The binder covers a largely loop-built surface of an archaeal TRASH domain-containing protein, where a short strand leads into an acidic turn and a cysteine-rich loop. The binder is a nanobody, and both chains are numbered sequentially rather than by an antibody scheme. All structures and binding outcomes here are computed predictions, not assay measurements.

Target sequence: MTETLGLLVFEDENDVPKFTEDFNFTISREGYLTRDNEPIVCSCCNLVLKPKNLGAILPGSEVFYCADETCLADYVSEYLEK

Starting nanobody: QVQLVESGGGLVQAGGSLRLSCAVSGRNLDHSAVGWFRQAPGKEREFVATIWWDVDFTLYADSVKGRFTISRDTAKNMVFLQMNSLKIEDTALYYCAVAWRRPRGSFRDAESYDYWGQGTQVTVSS

Here is the predicted structure of the unmutated complex.
């Protein structure tokens, strides 16, 4: 993974399990990212997240984005161009 | 325009069963969570169950685990609540609700849901 524009970006799904404690989530038996027995969803489009579709995490927050370019573009537009 | 319509409520004896339906129109349920809540007279609205549309994930209140089953029919844009082994304490107005946005809190919280139906009454008699 890499850090870009304040985001921790994931390009390899195998890196995601390494960060469960850092970002306070679990991976369920069904393969979903969960917190408190609820699925974690993309902050942009509400897609239920799993290692394969996780695109980025904003460090220091509970904000997760899927890998869709449109969702990451919303962060850039909202956060960085204002 | 999004509309949620509950049906299937009624009067039933304790130990009996009912099946509630929630029909959602105006928008498909992709990337949504659909929940059931209930409110008895003089009490706060309480979480019952939620199902996620895109994935096979369900969540239940402890008070209904093993007795109630939430399910969905993706072709009909419908969600169901099968209620078995009904108790007098299950008497309430039952609401369905849908969330298309990430909640600020838990999916167990009513404020996490964007649209609500008008409710269907379930009355359990002894």
């Amino acid at each position: 993974m890499t850090e870009t524009l304040g985001l921790l970006v994931f390009e390899d799904e195998n890196d995601v399990p390494k960060f469960t404690e850092d970002f306070n989530f679990t991976i369920s038996r069904e393969g979903y990212l969960t917190r408190d027995n609820e699925p974690i969803v993309c902050s942009c489009c509400n897609l239920v997240l799993k290692p394969k579709n996780l695109g980025a995490i904003l460090p220091g927050s509970e904000v997760f984005y899927c890998a869709d370019e449109t969702c990451l573009a919303d962060y850039v537009s909202e956060y960085l161009e204002k | 325009q999004v509309q949620l319509v509950e049906s299937g409520g009624g009067l039933v004896q304790a130990g009996g069963s009912l099946r509630l339906s929630c029909a959602v129109s105006g928008r498909n349920l992709d990337h949504s969570a659909v929940g059931w809540f209930r409110q008895a007279p003089g009490k706060e609205r309480e979480f019952v169950a939620t199902i996620w549309w895109d994935v096979d994930f369900t969540l239940y209140a402890d008070s209904v685990k093993g007795r109630f089953t939430i399910s969905r029919d993706t072709a009909k844009n419908m969600v169901f609540l099968q209620m078995n082994s009904l108790k007098i304490e299950d008497t309430a107005l039952y609401y369905c609700a849908v969330a298309w946005r990430r909640p600020r809190g838990s999916f167990r919280d009513a404020e996490s849901y964007d649209y609500w139906g008008q409710g269907t009454q379930v009355t359990v008699s002894s």

The starting design is the first incumbent, the best design so far. Each new design is made from the incumbent and compared with it.

## Design 1

S32A+F57L changes a CDR1 serine that grazes target N46 and a CDR2 phenylalanine that rests on target Y32, T34 and P39. The pair strengthens predicted binding and is carried forward. L57 loses target T34, A32 still grazes target N46, and binder H31 gains contact with target L47. These small shifts do not clearly explain the gain.

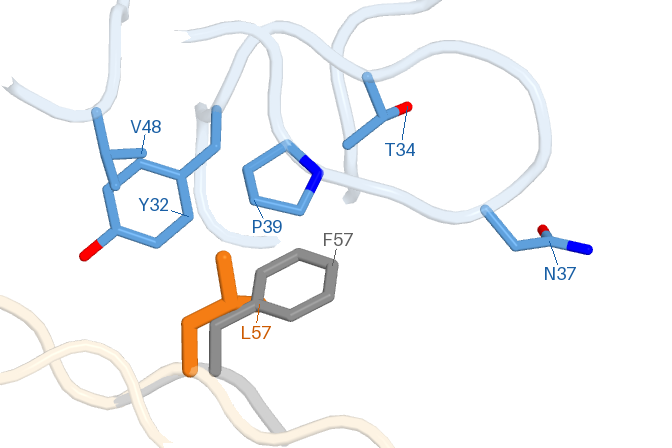
F57L beside target Y32, T34 and P39, with the old side chain gray, the new one orange and target residues blue. Here and below, any dashes link polar atoms that lie close in one sampled model; a bond that most other predictions lack is treated as absent in the text.

## Design 2

R102K changes a CDR3 arginine that lies against target V41 and S43 and hydrogen-bonds to target S43, N46 and the E62 backbone. The outcome is a predicted gain in binding, and the edit is kept. Lysine preserves the charge and every contact except the hydrogen bond to target S43, so the contacts leave the improvement unexplained.

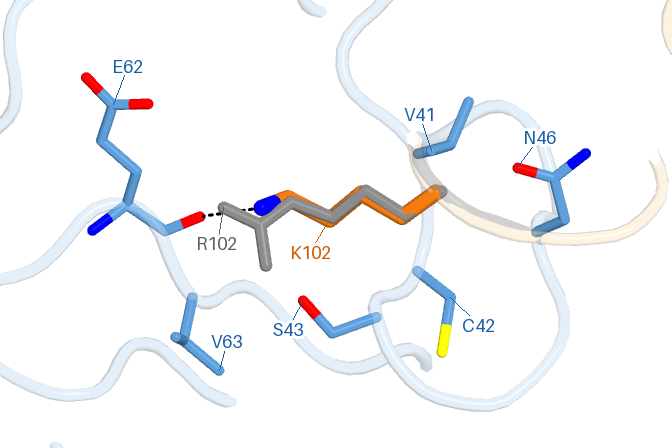
R102K with target V41, S43, N46 and E62.

## Design 3

W52I+V55S+K102L+R108N alters both CDR2 and CDR3. Binder W52 covers target P39 and V48, V55 touches target Y32 and V48, K102 lies along target V41 and S43, and R108 forms a salt bridge with target E38. From what the model says, the edits likely diminish binding greatly, and the incumbent stays. No reliable complex emerges. Less hydrophobic surface and two fewer positive charges are both plausible causes.

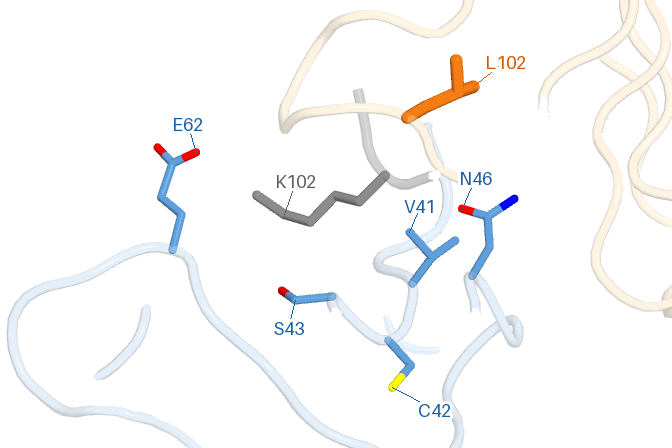
K102L, overlaid on the earlier pose, with target V41, S43 and N46.

## Design 4

In V55I+L57W+R104Y+F107Y, the old V55 touches target Y32 and V48, and L57 now meets only target P39. R104 has no steady partner, while F107 lies against target E38 and V41. The variant is predicted to bind more strongly and becomes the incumbent.

W57 spreads across target S28, Y32, T34, N37 and P39 and hydrogen-bonds to the target N37 backbone, while I55 adds target P39. Y104 makes no steady contact, and Y107 loses target V41. The broad indole ring probably suits this patch, though no single edit can be credited.

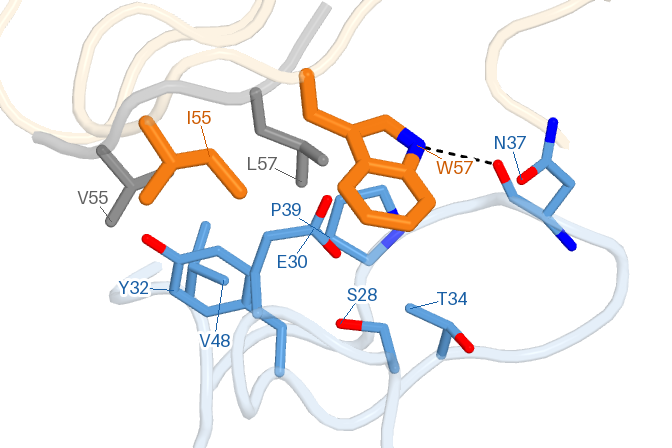
L57W and V55I with target Y32, T34, N37, P39 and V48.

## Design 5

V34I+D109E changes two binder residues, in CDR1 and CDR3, that have no steady target contact. The pair leaves predicted binding about unchanged and is not kept. Neither new residue engages the target, which probably explains the small effect, although binder Y107 trades its packing on target E38 for a hydrogen bond to target N46.

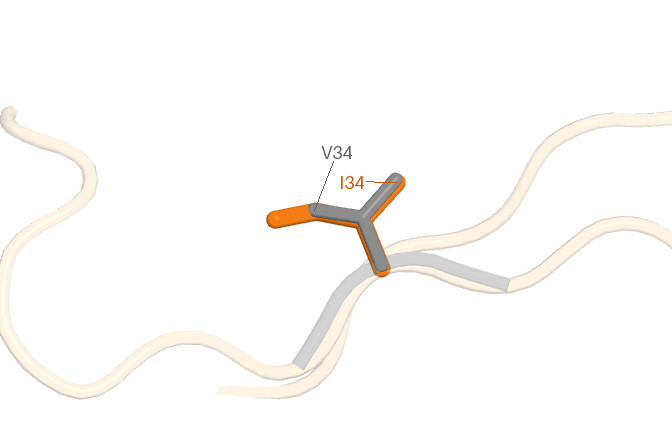
V34I, with no target residue near enough to draw.

## Design 6

A99Y+R101S+K102N changes three CDR3 residues. A99 and R101 skim target N46, while K102 touches target S43 and hydrogen-bonds through its backbone to target N46. The outcome is a large predicted loss of binding, so the incumbent stands. The model cannot place the binder with confidence. Removing two positive charges opposite an acidic target may be responsible, as may crowding by tyrosine.

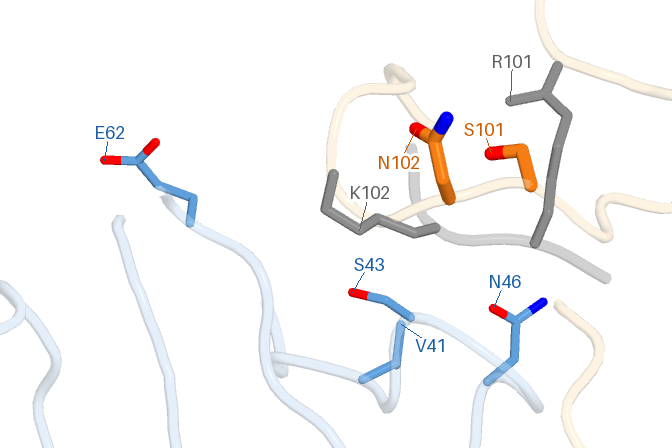
K102N and R101S with target V41, S43, N46 and E62.

## Design 7

In W100F+P103R+Y107F, the old W100 brushes target N46, P103 has no steady contact, and Y107 meets target E38. According to the model, the edits likely enhance binding, and all three are carried forward.

R103 forms salt bridges with the helical target residues D74 and E78. F107 regains target V41, and F100 lightly touches target C45 and N46. Binder A99 gains a backbone hydrogen bond to target N46, and R101 now engages target S43 and C44 and also pairs with the two helical acids. Charge complementarity is an attractive explanation, but P103R is not tested alone.

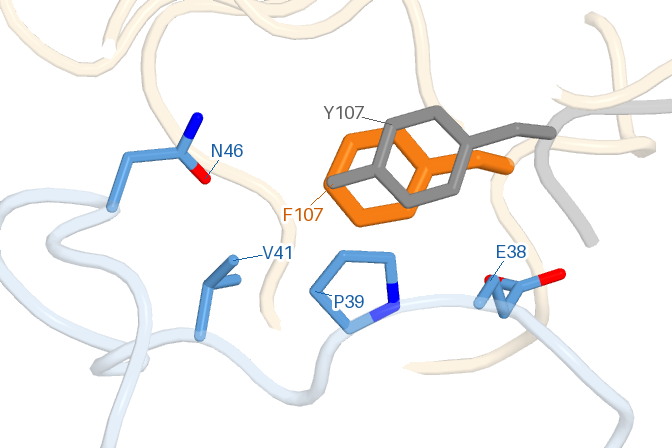
Y107F with target E38, P39, V41 and N46.

## Design 8

F100M replaces a ring in only glancing contact with target C45 and N46. The variant is predicted to bind less strongly than the incumbent and is dropped. M100 still skims target N46, but neighboring binder R101 loses target S43 and C44. The phenyl ring may help shape CDR3, a role that flexible methionine would fill less well.

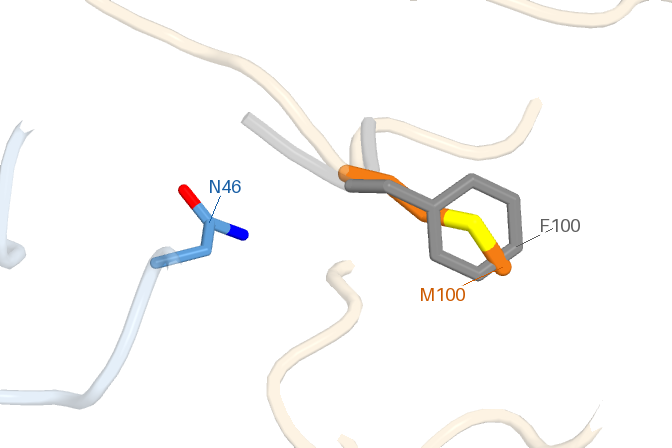
F100M beside target N46.

## Design 9

R101S+R103A+S106V replaces both arginines that pair with target D74 and E78, along with a serine that hydrogen-bonds to target E38. The edits greatly weaken predicted binding and are discarded. No dependable pose is found. The likely reason is that the new side chains can form neither those salt bridges nor the hydroxyl's hydrogen bond.

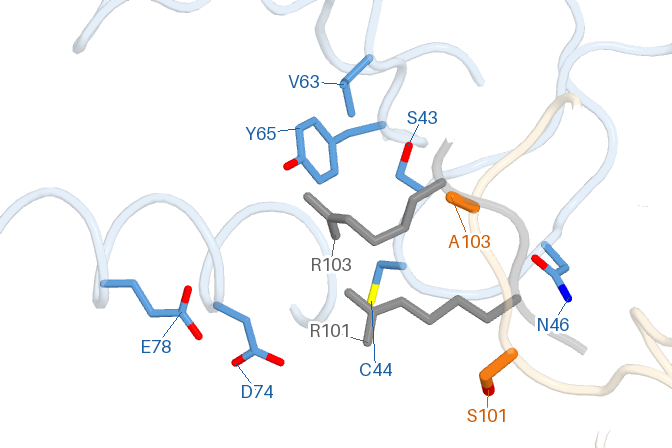
R101S and R103A with target S43, C44, D74 and E78.

## Design 10

L59I+G105D+F107R+R108I centers on the acidic turn. Binder L59 and F107 flank target E38, R108 bonds to target E38 and the D36 backbone, and G105 lies near target E62. The outcome is a predicted loss of binding, and the incumbent remains.

I59 keeps its contact, but I108 cannot form the salt bridge, and D105 puts a negative charge near target E62. R107 hydrogen-bonds to target N46 while giving up the packing on target E38 and V41. Poorer charge matching and lost packing probably both contribute.

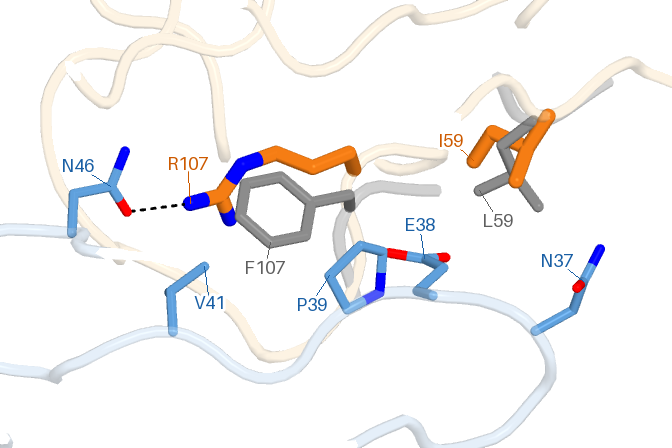
F107R and L59I with target E38, V41 and N46.

## Design 11

L59F+R103A changes the leucine against target E38 and an arginine paired with target D74 and E78. The model indicates that the pair likely diminishes binding sharply, and it is not kept. The binder's placement becomes uncertain. Lost salt bridges would fit design 9, but the bulkier F59 could also interfere.

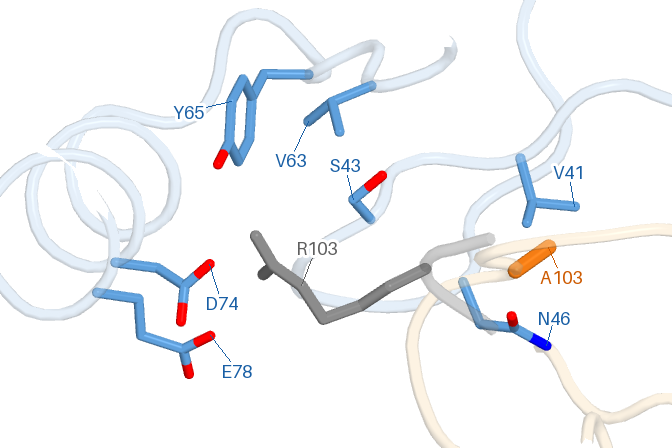
R103A, overlaid on the earlier pose, with target V63, D74 and E78.

## Design 12

In L59Q+A99G+G105D, the old L59 touches target E38, the A99 backbone bonds to target N46, and G105 skims target E62. The variant is predicted to bind far less strongly, leaving the incumbent in place.

Q59 gains a hydrogen bond to target E38, but G99 loses the bond to target N46, and D105 lies near target E38. Binder F107 no longer packs against target E38 and V41, and R103 loses target E78. Added flexibility and an acid facing acids may unsettle CDR3.

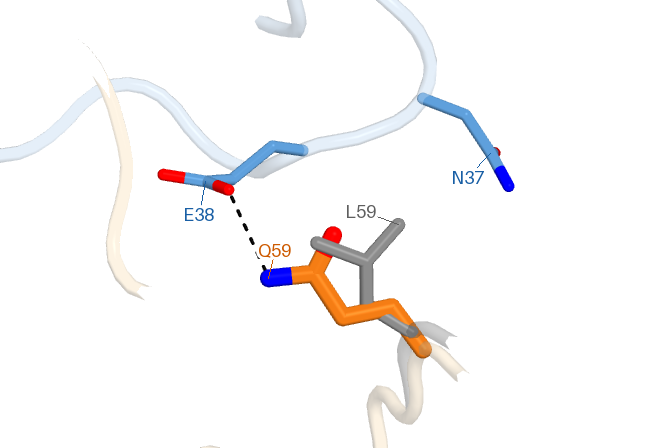
L59Q with target N37 and E38.

## Design 13

W52F+F100Y+F107L changes three aromatic residues. W52 covers target E38 and P39, F100 brushes target C45 and N46, and F107 packs against target E38 and V41. The edits greatly weaken predicted binding and are set aside.

F52 retains only target P39, and L107 only its backbone bond to target E38. Y100 gains a backbone bond to target N46, but binder H31 and A99 lose theirs. Smaller side chains probably cover the acidic turn less well.

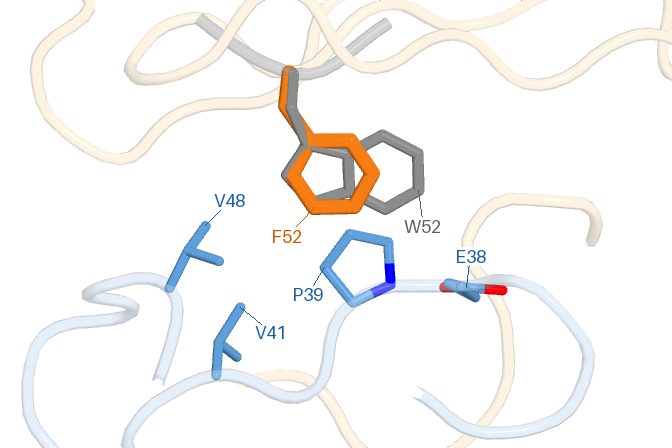
W52F with target E38, P39 and V41.

## Design 14

G105D+S106G+F107V+R108G rewrites a stretch of CDR3 in which G105 skims target E62 and the other three residues all bond to target E38. The outcome is a large predicted loss of binding, and the incumbent holds. No credible docking results. The edits remove a hydroxyl, a ring and a positive charge while adding an acid, which probably leaves target E38 poorly matched.

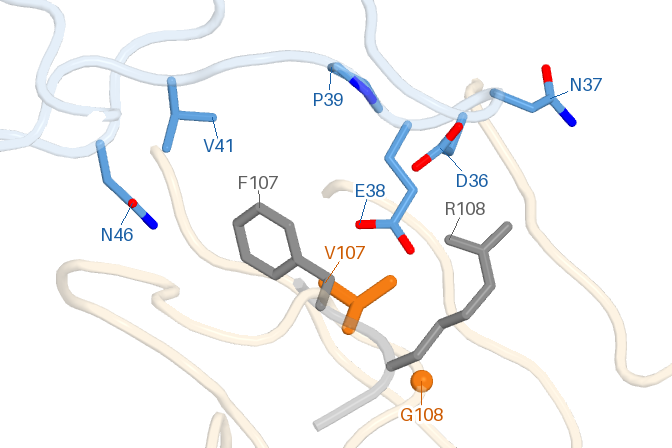
F107V and R108G with target D36, E38 and V41.

## Design 15

F100Y+K102R+F107Y makes conservative edits to F100, near target N46, and to K102 and F107, which both touch target V41. By the model's account, they likely diminish binding greatly, and none is kept.

R102 adds hydrogen bonds to target S43 and E62, and the Y100 backbone bonds to target N46. However, Y107 loses target V41, binder A99 loses its bond to target N46, and R101 loses target S43 and C44. The loop may sit differently, and the direction agrees with designs 2 and 7.

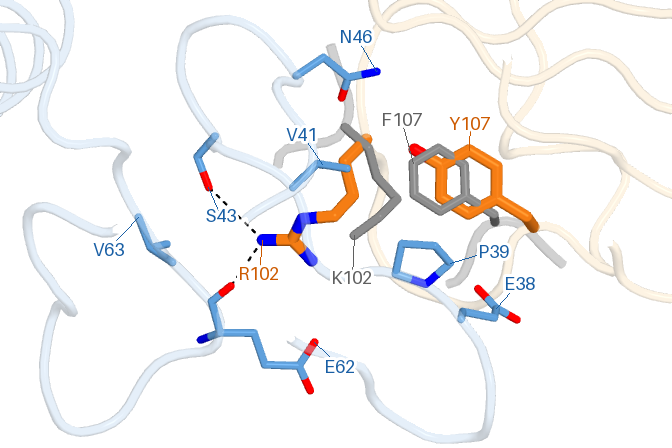
K102R and F107Y with target E38, V41, S43 and E62.

## Design 16

S106L+R108Y replaces the serine and arginine whose side chains bond to target E38. The variant is predicted to bind far less strongly than the incumbent and is dropped. The model settles on no trustworthy arrangement. Bulky, uncharged residues are probably poor substitutes for a small hydrogen-bond donor and a cation beside this carboxylate.

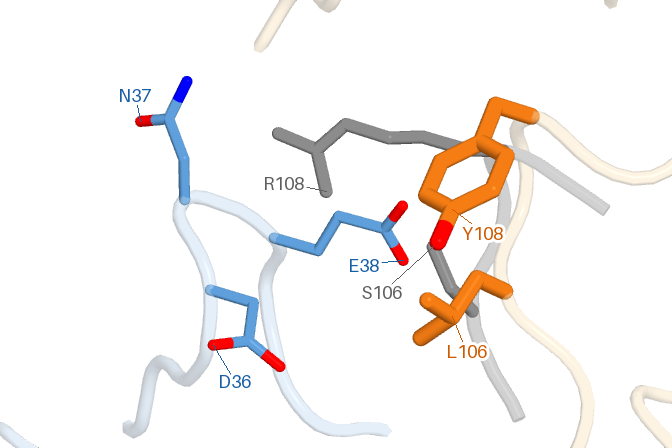
R108Y and S106L with target D36, N37 and E38.

## Design 17

R101N+F107L changes the arginine spanning target S43, C44, D74 and E78 and the ring against target E38 and V41. The pair greatly weakens predicted binding and is not kept.

N101 merely grazes target N46, and L107 keeps only its backbone bond. Binder H31 and A99 lose their bonds to target N46, although F100 gains one, and R103 loses target E78. Asparagine likely lacks the reach and charge for this site, but F107L may share the blame.

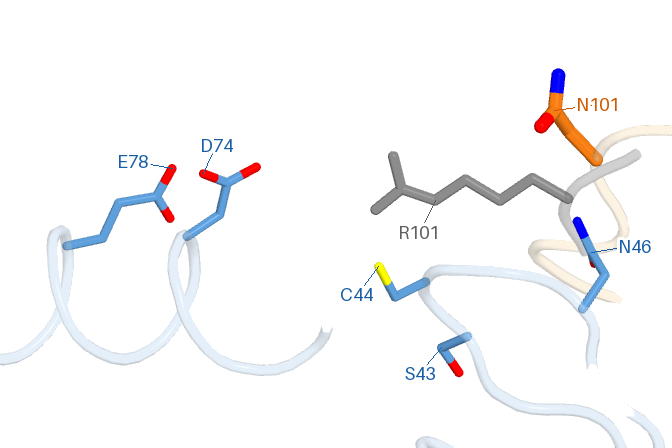
R101N with target S43, C44, D74 and E78.

## The resulting nanobody

Design 7 is the best overall, with a confidently modelled interface and far stronger predicted binding than the start. Its net edits are S32A+V55I+F57W+W100F+R102K+P103R+R104Y, and its Y104 now rests on target V63.

Final sequence: QVQLVESGGGLVQAGGSLRLSCAVSGRNLDHAAVGWFRQAPGKEREFVATIWWDIDWTLYADSVKGRFTISRDTAKNMVFLQMNSLKIEDTALYYCAVAFRKRYGSFRDAESYDYWGQGTQVTVSS

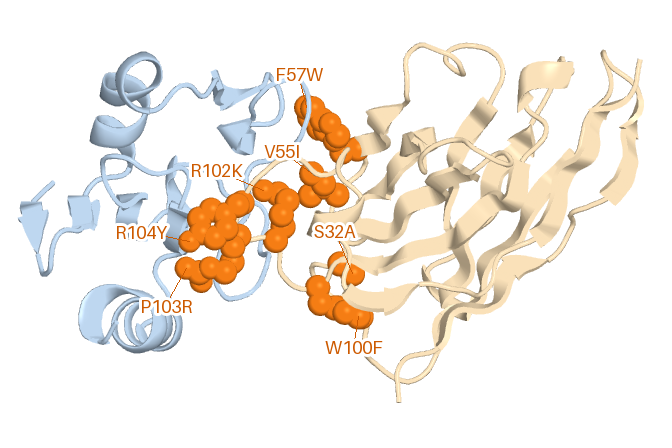
The final complex, with the target pale blue, the binder pale orange and side chains that differ from the start as orange spheres.

## What this target wants

The predictions favor large hydrophobic side chains in CDR2, with W52, I55 and W57 covering the patch around target Y32, P39 and V48. In CDR3 they favor long cations, with R101 and R103 facing target D74 and E78. Target E38 is best surrounded by binder L59, the hydroxyl of S106, the ring of F107 and the charge of R108. Target N46 is held by backbone hydrogen bonds from binder H31, A99 and K102.

Single edits support lysine over arginine at binder position 102 and phenylalanine over methionine at 100; the other preferences are inferred from combined edits. The predictions disfavor removing CDR3's positive charges, placing aspartate at binder position 105, and shrinking the aromatic residues at 52 and 107. New hydrogen bonds do not guarantee a predicted gain when packing and bonds elsewhere are lost.